User: The target is the anti-sigma factor antagonist from Nonomuraea.

Target sequence: MIVRPDGEGTVLLAGELDTLGARVLREHLESWFLRPSGRRLVLDASAVTFMDVAGLRVLVWAHERLGESGGELVLRRPAHPVLRLLDVCGPHGLVIDLD

Starting nanobody, numbered sequentially along the chain: QVQLQESGGGLVQAGGSLRLSCAVSGIPVSLLDVYWYRQAPGKQRELVAIILTRGTIYYADSAKGRFTISRDNTKNTVYLQMDNLKPEDTAVYYCNAFFGLAEYWGQGTQVTVSS

This is the structural model for those sequences.
Amino acid sequence: MIVRPDGEGTVLLAGELDTLGARVLREHLESWFLRPSGRRLVLDASAVTFMDVAGLRVLVWAHERLGESGGELVLRRPAHPVLRLLDVCGPHGLVIDLD
Amino acid sequence: QVQLQESGGGLVQAGGSLRLSCAVSGIPVSLLDVYWYRQAPGKQRELVAIILTRGTIYYADSAKGRFTISRDNTKNTVYLQMDNLKPEDTAVYYCNAFFGLAEYWGQGTQVTVSS
């Protein structure tokens, strides 16, 4: 799992959002949340090749964390594995942007 | 053997309508996540619309309010209804489908919108 900042408030995700990938993402976002940052976080999920429930839990956690501070999480261009899991498990209020 | 075949493309004047079909053989369409993409000459392929196995639908901004994706399980076909067509909608349109991790593509159908 690769987690890479790509400008202000955007993070690029690549690889597998499984148990290990979810831990990597969570550690990165915990660090990101400690900094003074905007209220909008964009996760570009176009290069995600796999996602399971561990990955979904991290996305929901980040969504709720941003919501508590009046912010917003956007999943941008989610790859098929991300959309498939959201369809099966429900979207949990996550915002999708295909553009 | 799973196969996807697009049809319904053609030449239409701006403001007109077309309905594209993605006919599926080899598997019930109800088991597929189906995507419509398009690619204009000299441009990167872009996503237009999605219909997932459980019926969830997404649209790209360029399609919202003008295009409608739907699925007919009795005809084993996914449709893209395109209304109020514009010259910038001119492209080859592809259907793409997933059965789990297995990915399938159609050959594409040309849509040409004249001004």

All structures and binding outcomes here are computed predictions, not measurements.

What does F98->Y/G100->N/L101->D do in the binder's CDR3? F98 rests against target H80, G100 makes a backbone hydrogen bond to it, and L101 grazes target R84.

Reply: It is predicted to strengthen binding and becomes the reference, the design that later variants build on and are compared with. Y98 still rests against H80, while N100 and D101 make only faint contact. An aspartate may suit the positive R84 better than leucine does, but no single substitution can be credited.

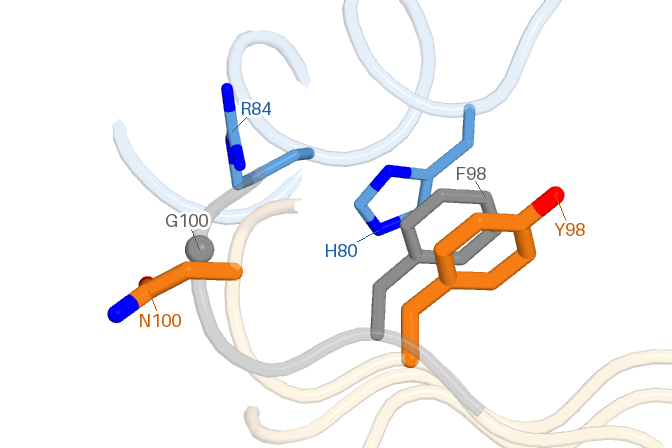
G100->N and F98->Y near target H80 and R84, with old side chains gray, new ones orange and target residues blue. The close-ups each come from a single predicted structure, whose polar contacts are dashed; the text goes by what most predictions agree on, which may be fewer bonds.

User: What about I50->T/L52->I/Y98->K? In CDR2, I50 touches target L98 and L52 touches target L83 and D87, while Y98 meets target H80.

Reply: Predicted binding is greatly reduced. No reliable bound arrangement emerges, so contacts cannot explain the result, though losing nonpolar surface at binder positions 50 and 98 may contribute.

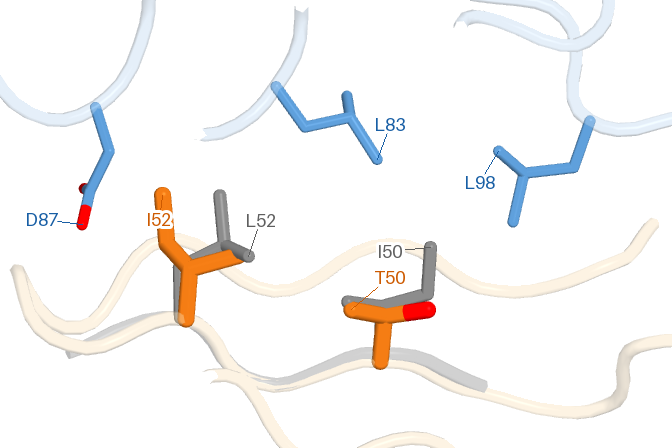
L52->I and I50->T, overlaid on the reference pose beside target L83, D87 and L98.

User: And D33->Y in CDR1? D33 lies against target H80 and hydrogen-bonds to it, close to the like charge of target D87.

Reply: This is computed to be favorable, and Y33 joins the reference. It contacts target H80, R84 and D87 and hydrogen-bonds to D87. Binder R54 gains a hydrogen bond to the target V88 backbone, while binder T56 loses its bond to D87 and L52 leaves target L83. Replacing charge repulsion with a broad neutral side chain probably helps.

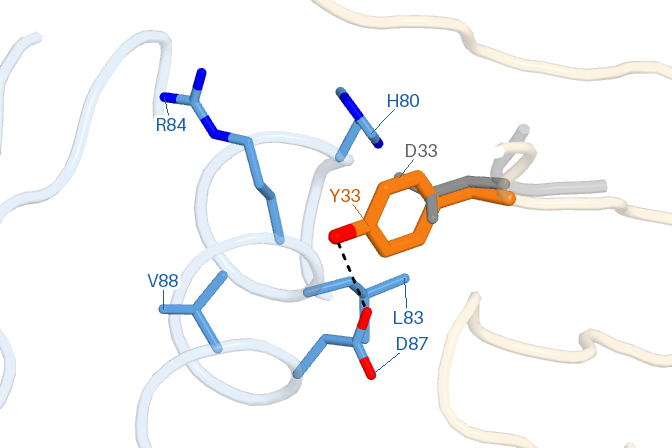
D33->Y among target H80, L83, R84, D87 and V88.

User: How does Y35->S fare? This CDR1 tyrosine hydrogen-bonds to target H80 and touches target L83.

Reply: Predicted binding is essentially unchanged, so the reference keeps Y35. Serine makes no lasting contact, but binder Y33 shifts from target R84 and D87 to take over both of Y35's roles, which may offset the loss.

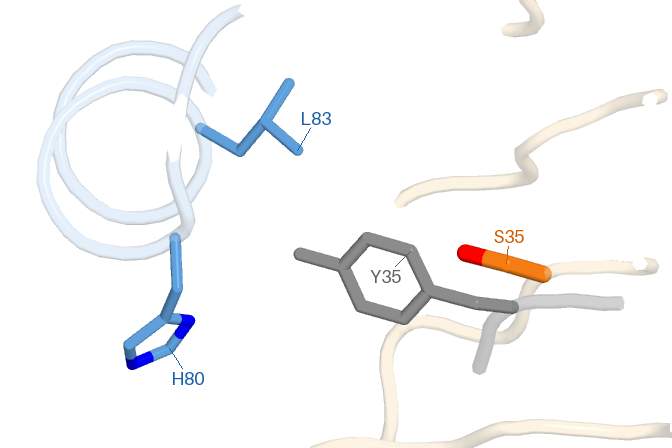
Y35->S beside target H80 and L83.

User: What if it comes within V29->A/Y35->S/Y58->W? V29 in CDR1 has no stable target contact, Y35 meets H80 and L83 as before, and Y58 in CDR2 lies across target L83, I96 and L98.

Reply: This variant is expected to be a stronger binder, and all three substitutions enter the reference. W58 covers the same hydrophobic residues, A29 and S35 make no lasting contact, and Y33 shifts again toward H80 and L83. Since Y35->S alone is neutral, the larger ring at 58 is the likeliest contributor, though its effect is not isolated.

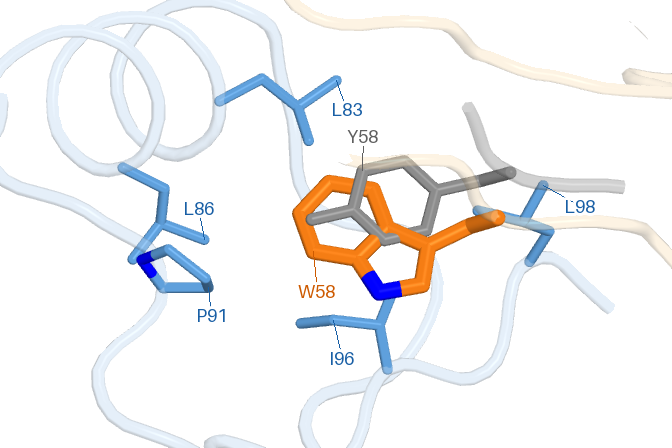
Y58->W with target L83, L86, P91, I96 and L98.

User: What happens with W58->G, replacing the ring that covers target L83, I96 and L98?

Reply: It is predicted to weaken binding sharply. Glycine only brushes I96 and L98, and binder N100 loses a backbone hydrogen bond that it makes to target H80 in the current reference. A new salt bridge from binder K64 to target D97 does not compensate, suggesting that covering this hydrophobic patch matters greatly.

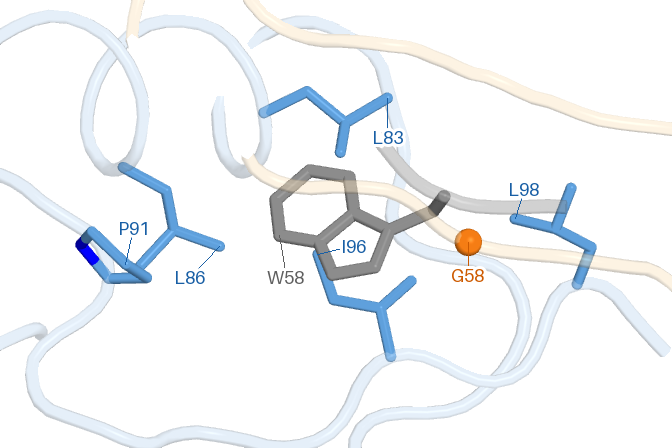
W58->G with target L83, L86, P91, I96 and L98.

User: And N100->Q, at the CDR3 residue making that backbone bond to target H80?

Reply: The substitution is predicted to be harmless, but offers no gain and is not kept. Glutamine retains the backbone bond, which presumably depends little on a slightly longer side chain.

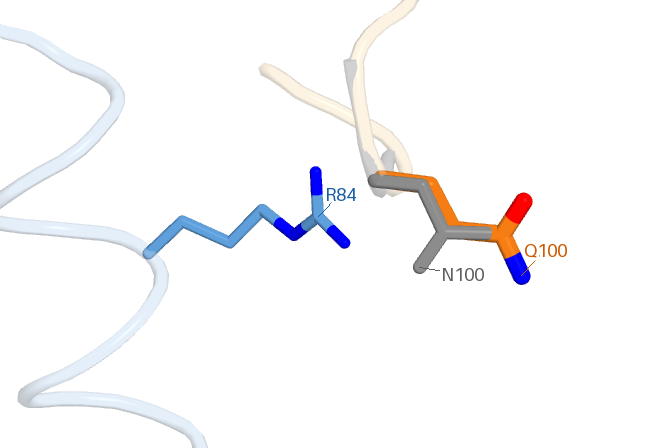
N100->Q near target R84.

User: What about the reversal Y98->F? Binder Y98 leans on target H80.

Reply: Predicted binding stays about the same, and Y98 remains. Phenylalanine leans on H80 too, so the hydroxyl appears dispensable.

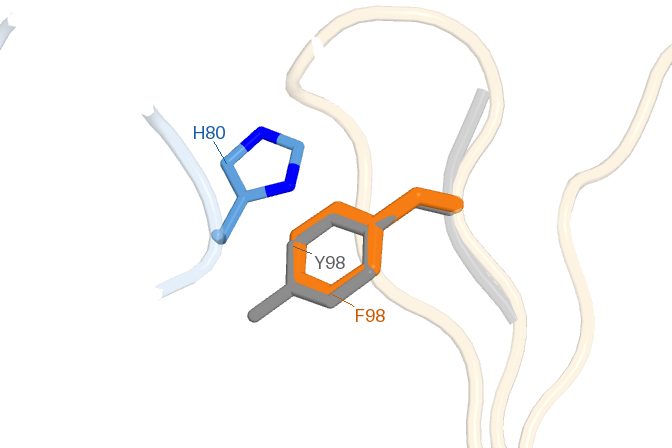
Y98->F beside target H80.

User: How does I50->W/R54->P/N100->R fare? I50 now touches target L83 and L98, R54 hydrogen-bonds to the target V88 backbone, and N100 has its backbone bond to target H80.

Reply: The combination is computed to be highly unfavorable. The binder cannot be placed with confidence, leaving no contacts to interpret. Tryptophan might crowd the hydrophobic patch, or proline might distort CDR2.

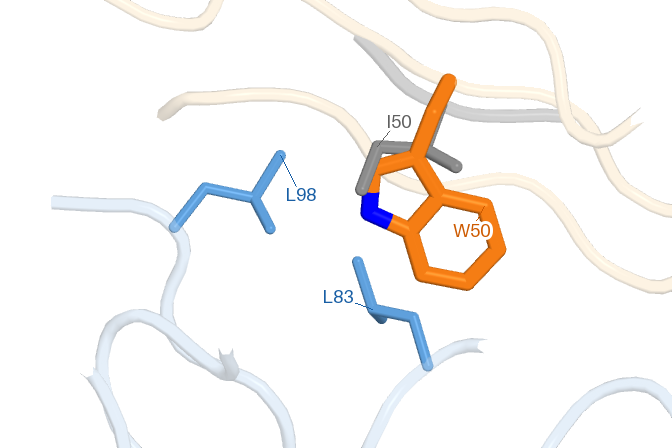
I50->W, overlaid on the reference pose beside target L83 and L98.

User: What does Y59->L do? This CDR2 tyrosine only skims target L98.

Reply: It leaves predicted binding about where it was, and the reference stands. Leucine also skims L98. Binder Y33 and R54 gain contacts with target D87, and W58 with target L86, while N100 loses its bond to target H80. Position 59 seems too peripheral for this exchange to matter.

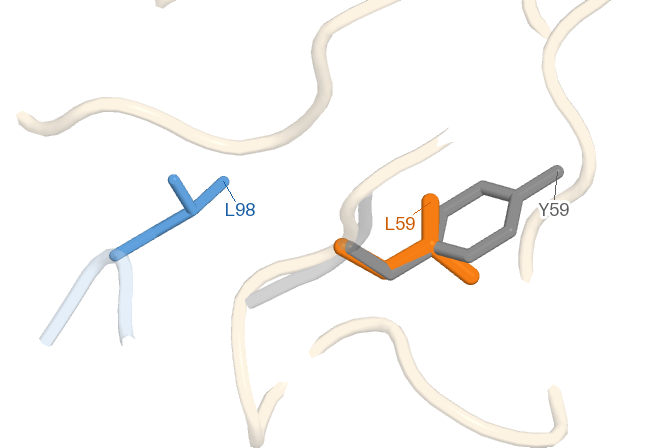
Y59->L near target L98.

User: And V34->T/W58->G/Y98->R? V34 in CDR1 has no lasting target contact, W58 covers target L83, I96 and L98, and Y98 meets target H80.

Reply: This is expected to be a much weaker binder. T34 stays out of the interface and R98 still meets H80, but G58 hardly reaches the patch. Binder I50 leaves L83, and N100 and D101 lose hydrogen bonds to H80. New contacts, including the K64 salt bridge to target D97, do not make up for this. W58->G alone causes a large drop, so it could account for this one.

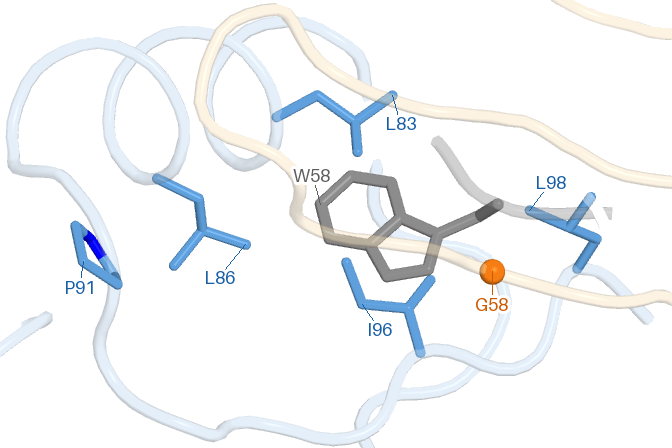
W58->G near target L83, L86, P91, I96 and L98.

User: What about I50->R/T53->V/Y59->G, all in CDR2? I50 touches target L83 and L98, T53 sits against target D87 with backbone and side-chain hydrogen bonds, and Y59 skims L98.

Reply: Together they are predicted to be very harmful. No dependable complex is modelled, so the cause is uncertain. Arginine would bring a charge against two leucines, and valine lacks the hydroxyl that threonine offers D87.

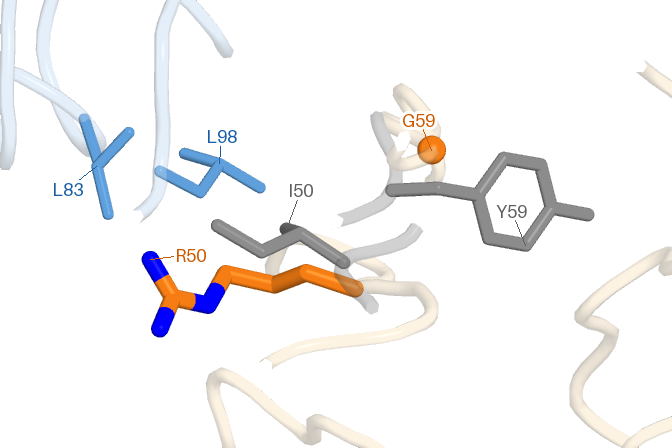
I50->R and Y59->G with target L83 and L98.

User: How does Y33->V/Y98->H/N100->P turn out? Y33 contacts target H80 and L83 and hydrogen-bonds to H80, which Y98 and the N100 backbone also engage.

Reply: Predicted binding is much reduced. V33 only grazes target D87, H98 touches and hydrogen-bonds to H80, and P100 lies against target R84. The bonds from binder positions 33, 100 and 101 to H80 disappear. A looser enclosure of H80 is a plausible cause, since valine is small and proline has no backbone NH, but the effects cannot be separated.

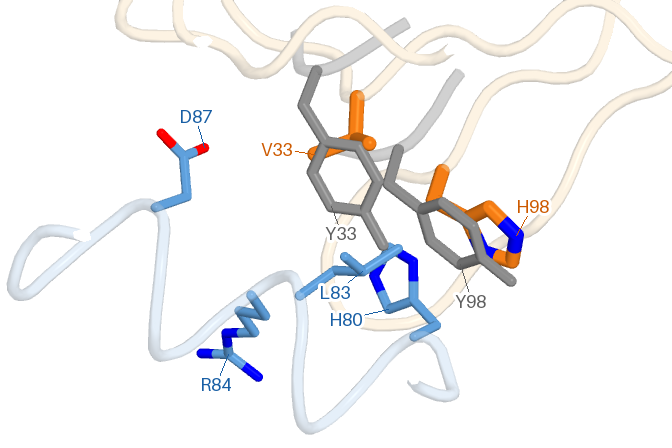
Y33->V and Y98->H among target H80, L83, R84 and D87.

User: And Y33->I alone, at that same contact with target H80 and L83?

Reply: It is computed to be roughly neutral, so Y33 stays. Isoleucine contacts target L83 and D87. Binder R54 gains a backbone bond to D87, while D101 loses its bond to H80. A fairly bulky nonpolar side chain can apparently stand in for the ring and its hydroxyl.

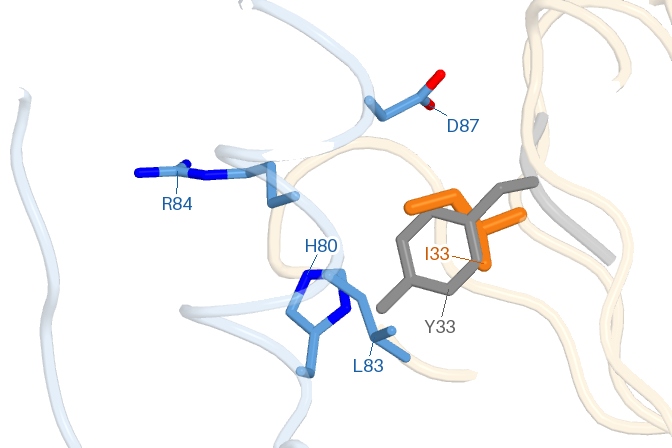
Y33->I among target H80, L83, R84 and D87.

User: What does I50->V/L52->F/R54->K do? I50 touches target L83 and L98, L52 rests on target D87, and R54 bonds to the target V88 backbone.

Reply: It is predicted to weaken binding greatly. F52 reaches target L83, L86 and D87, and binder Y33 adds contacts with target R84 and D87. However, V50 and K54 scarcely reach their partners, and N100 and D101 lose their bonds to target H80. The shorter side chains may fall short, or phenylalanine may displace the binder, even though each substitution looks conservative.

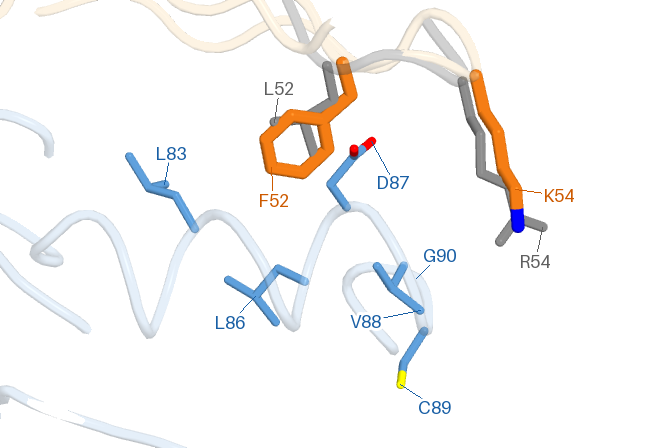
L52->F and R54->K beside target L83, L86, D87 and V88.

User: What about L52->T/R54->W/N100->R? The old residues contact target D87, the V88 backbone and H80, respectively.

Reply: The set is computed to be strongly unfavorable. It yields no trustworthy bound pose, so contacts offer no explanation. Every variant altering binder L52 or R54 fares poorly, but neither is ever changed alone.

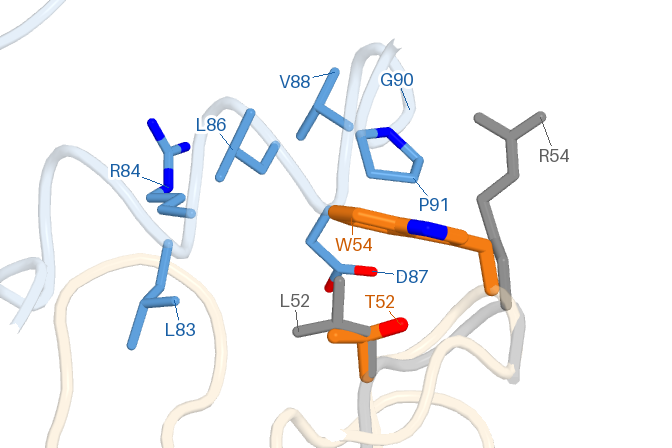
R54->W and L52->T, overlaid on the reference pose near target L83, R84, D87 and V88.

User: Which design is best overall?

Reply: The reference carrying V29->A/D33->Y/Y35->S/Y58->W/F98->Y/G100->N/L101->D. It is expected to be a far stronger binder than the starting nanobody, and its interface is confidently modelled.

Final sequence: QVQLQESGGGLVQAGGSLRLSCAVSGIPASLLYVSWYRQAPGKQRELVAIILTRGTIWYADSAKGRFTISRDNTKNTVYLQMDNLKPEDTAVYYCNAYFNDAEYWGQGTQVTVSS

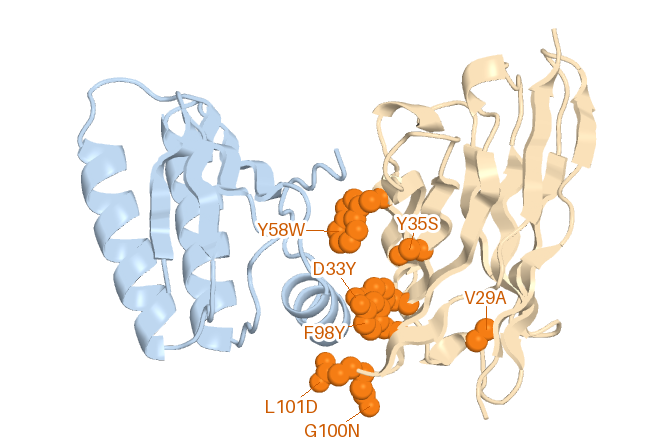
The whole final complex, with the target pale blue, the binder pale orange and side chains that differ from the start as orange spheres.

User: What does this target want from a binder?

Reply: The predictions favor hydrophobic cover over target L83, I96 and L98, supplied by a large aromatic at binder position 58 and supported by I50 and framework L47. Around target H80, they favor a bulky uncharged residue at binder position 33, either tyrosine or isoleucine, and accept tyrosine or phenylalanine at 98. Asparagine or glutamine at 100 preserves a backbone bond to H80, and in the final design binder D101 hydrogen-bonds to H80 and forms a salt bridge with target R84.

They also favor keeping binder L52, T53 and R54 against target D87 and V88, where these supply nonpolar contact and hydrogen-bond donors. That evidence, like the evidence for I50, comes only from combined substitutions. Binder positions 35 and 59 tolerate serine and leucine, respectively.

The predictions argue against glycine at binder position 58 and aspartate at 33, next to target D87. They also disfavor the combined changes that disturb binder positions 50 to 54 or loosen the enclosure of target H80.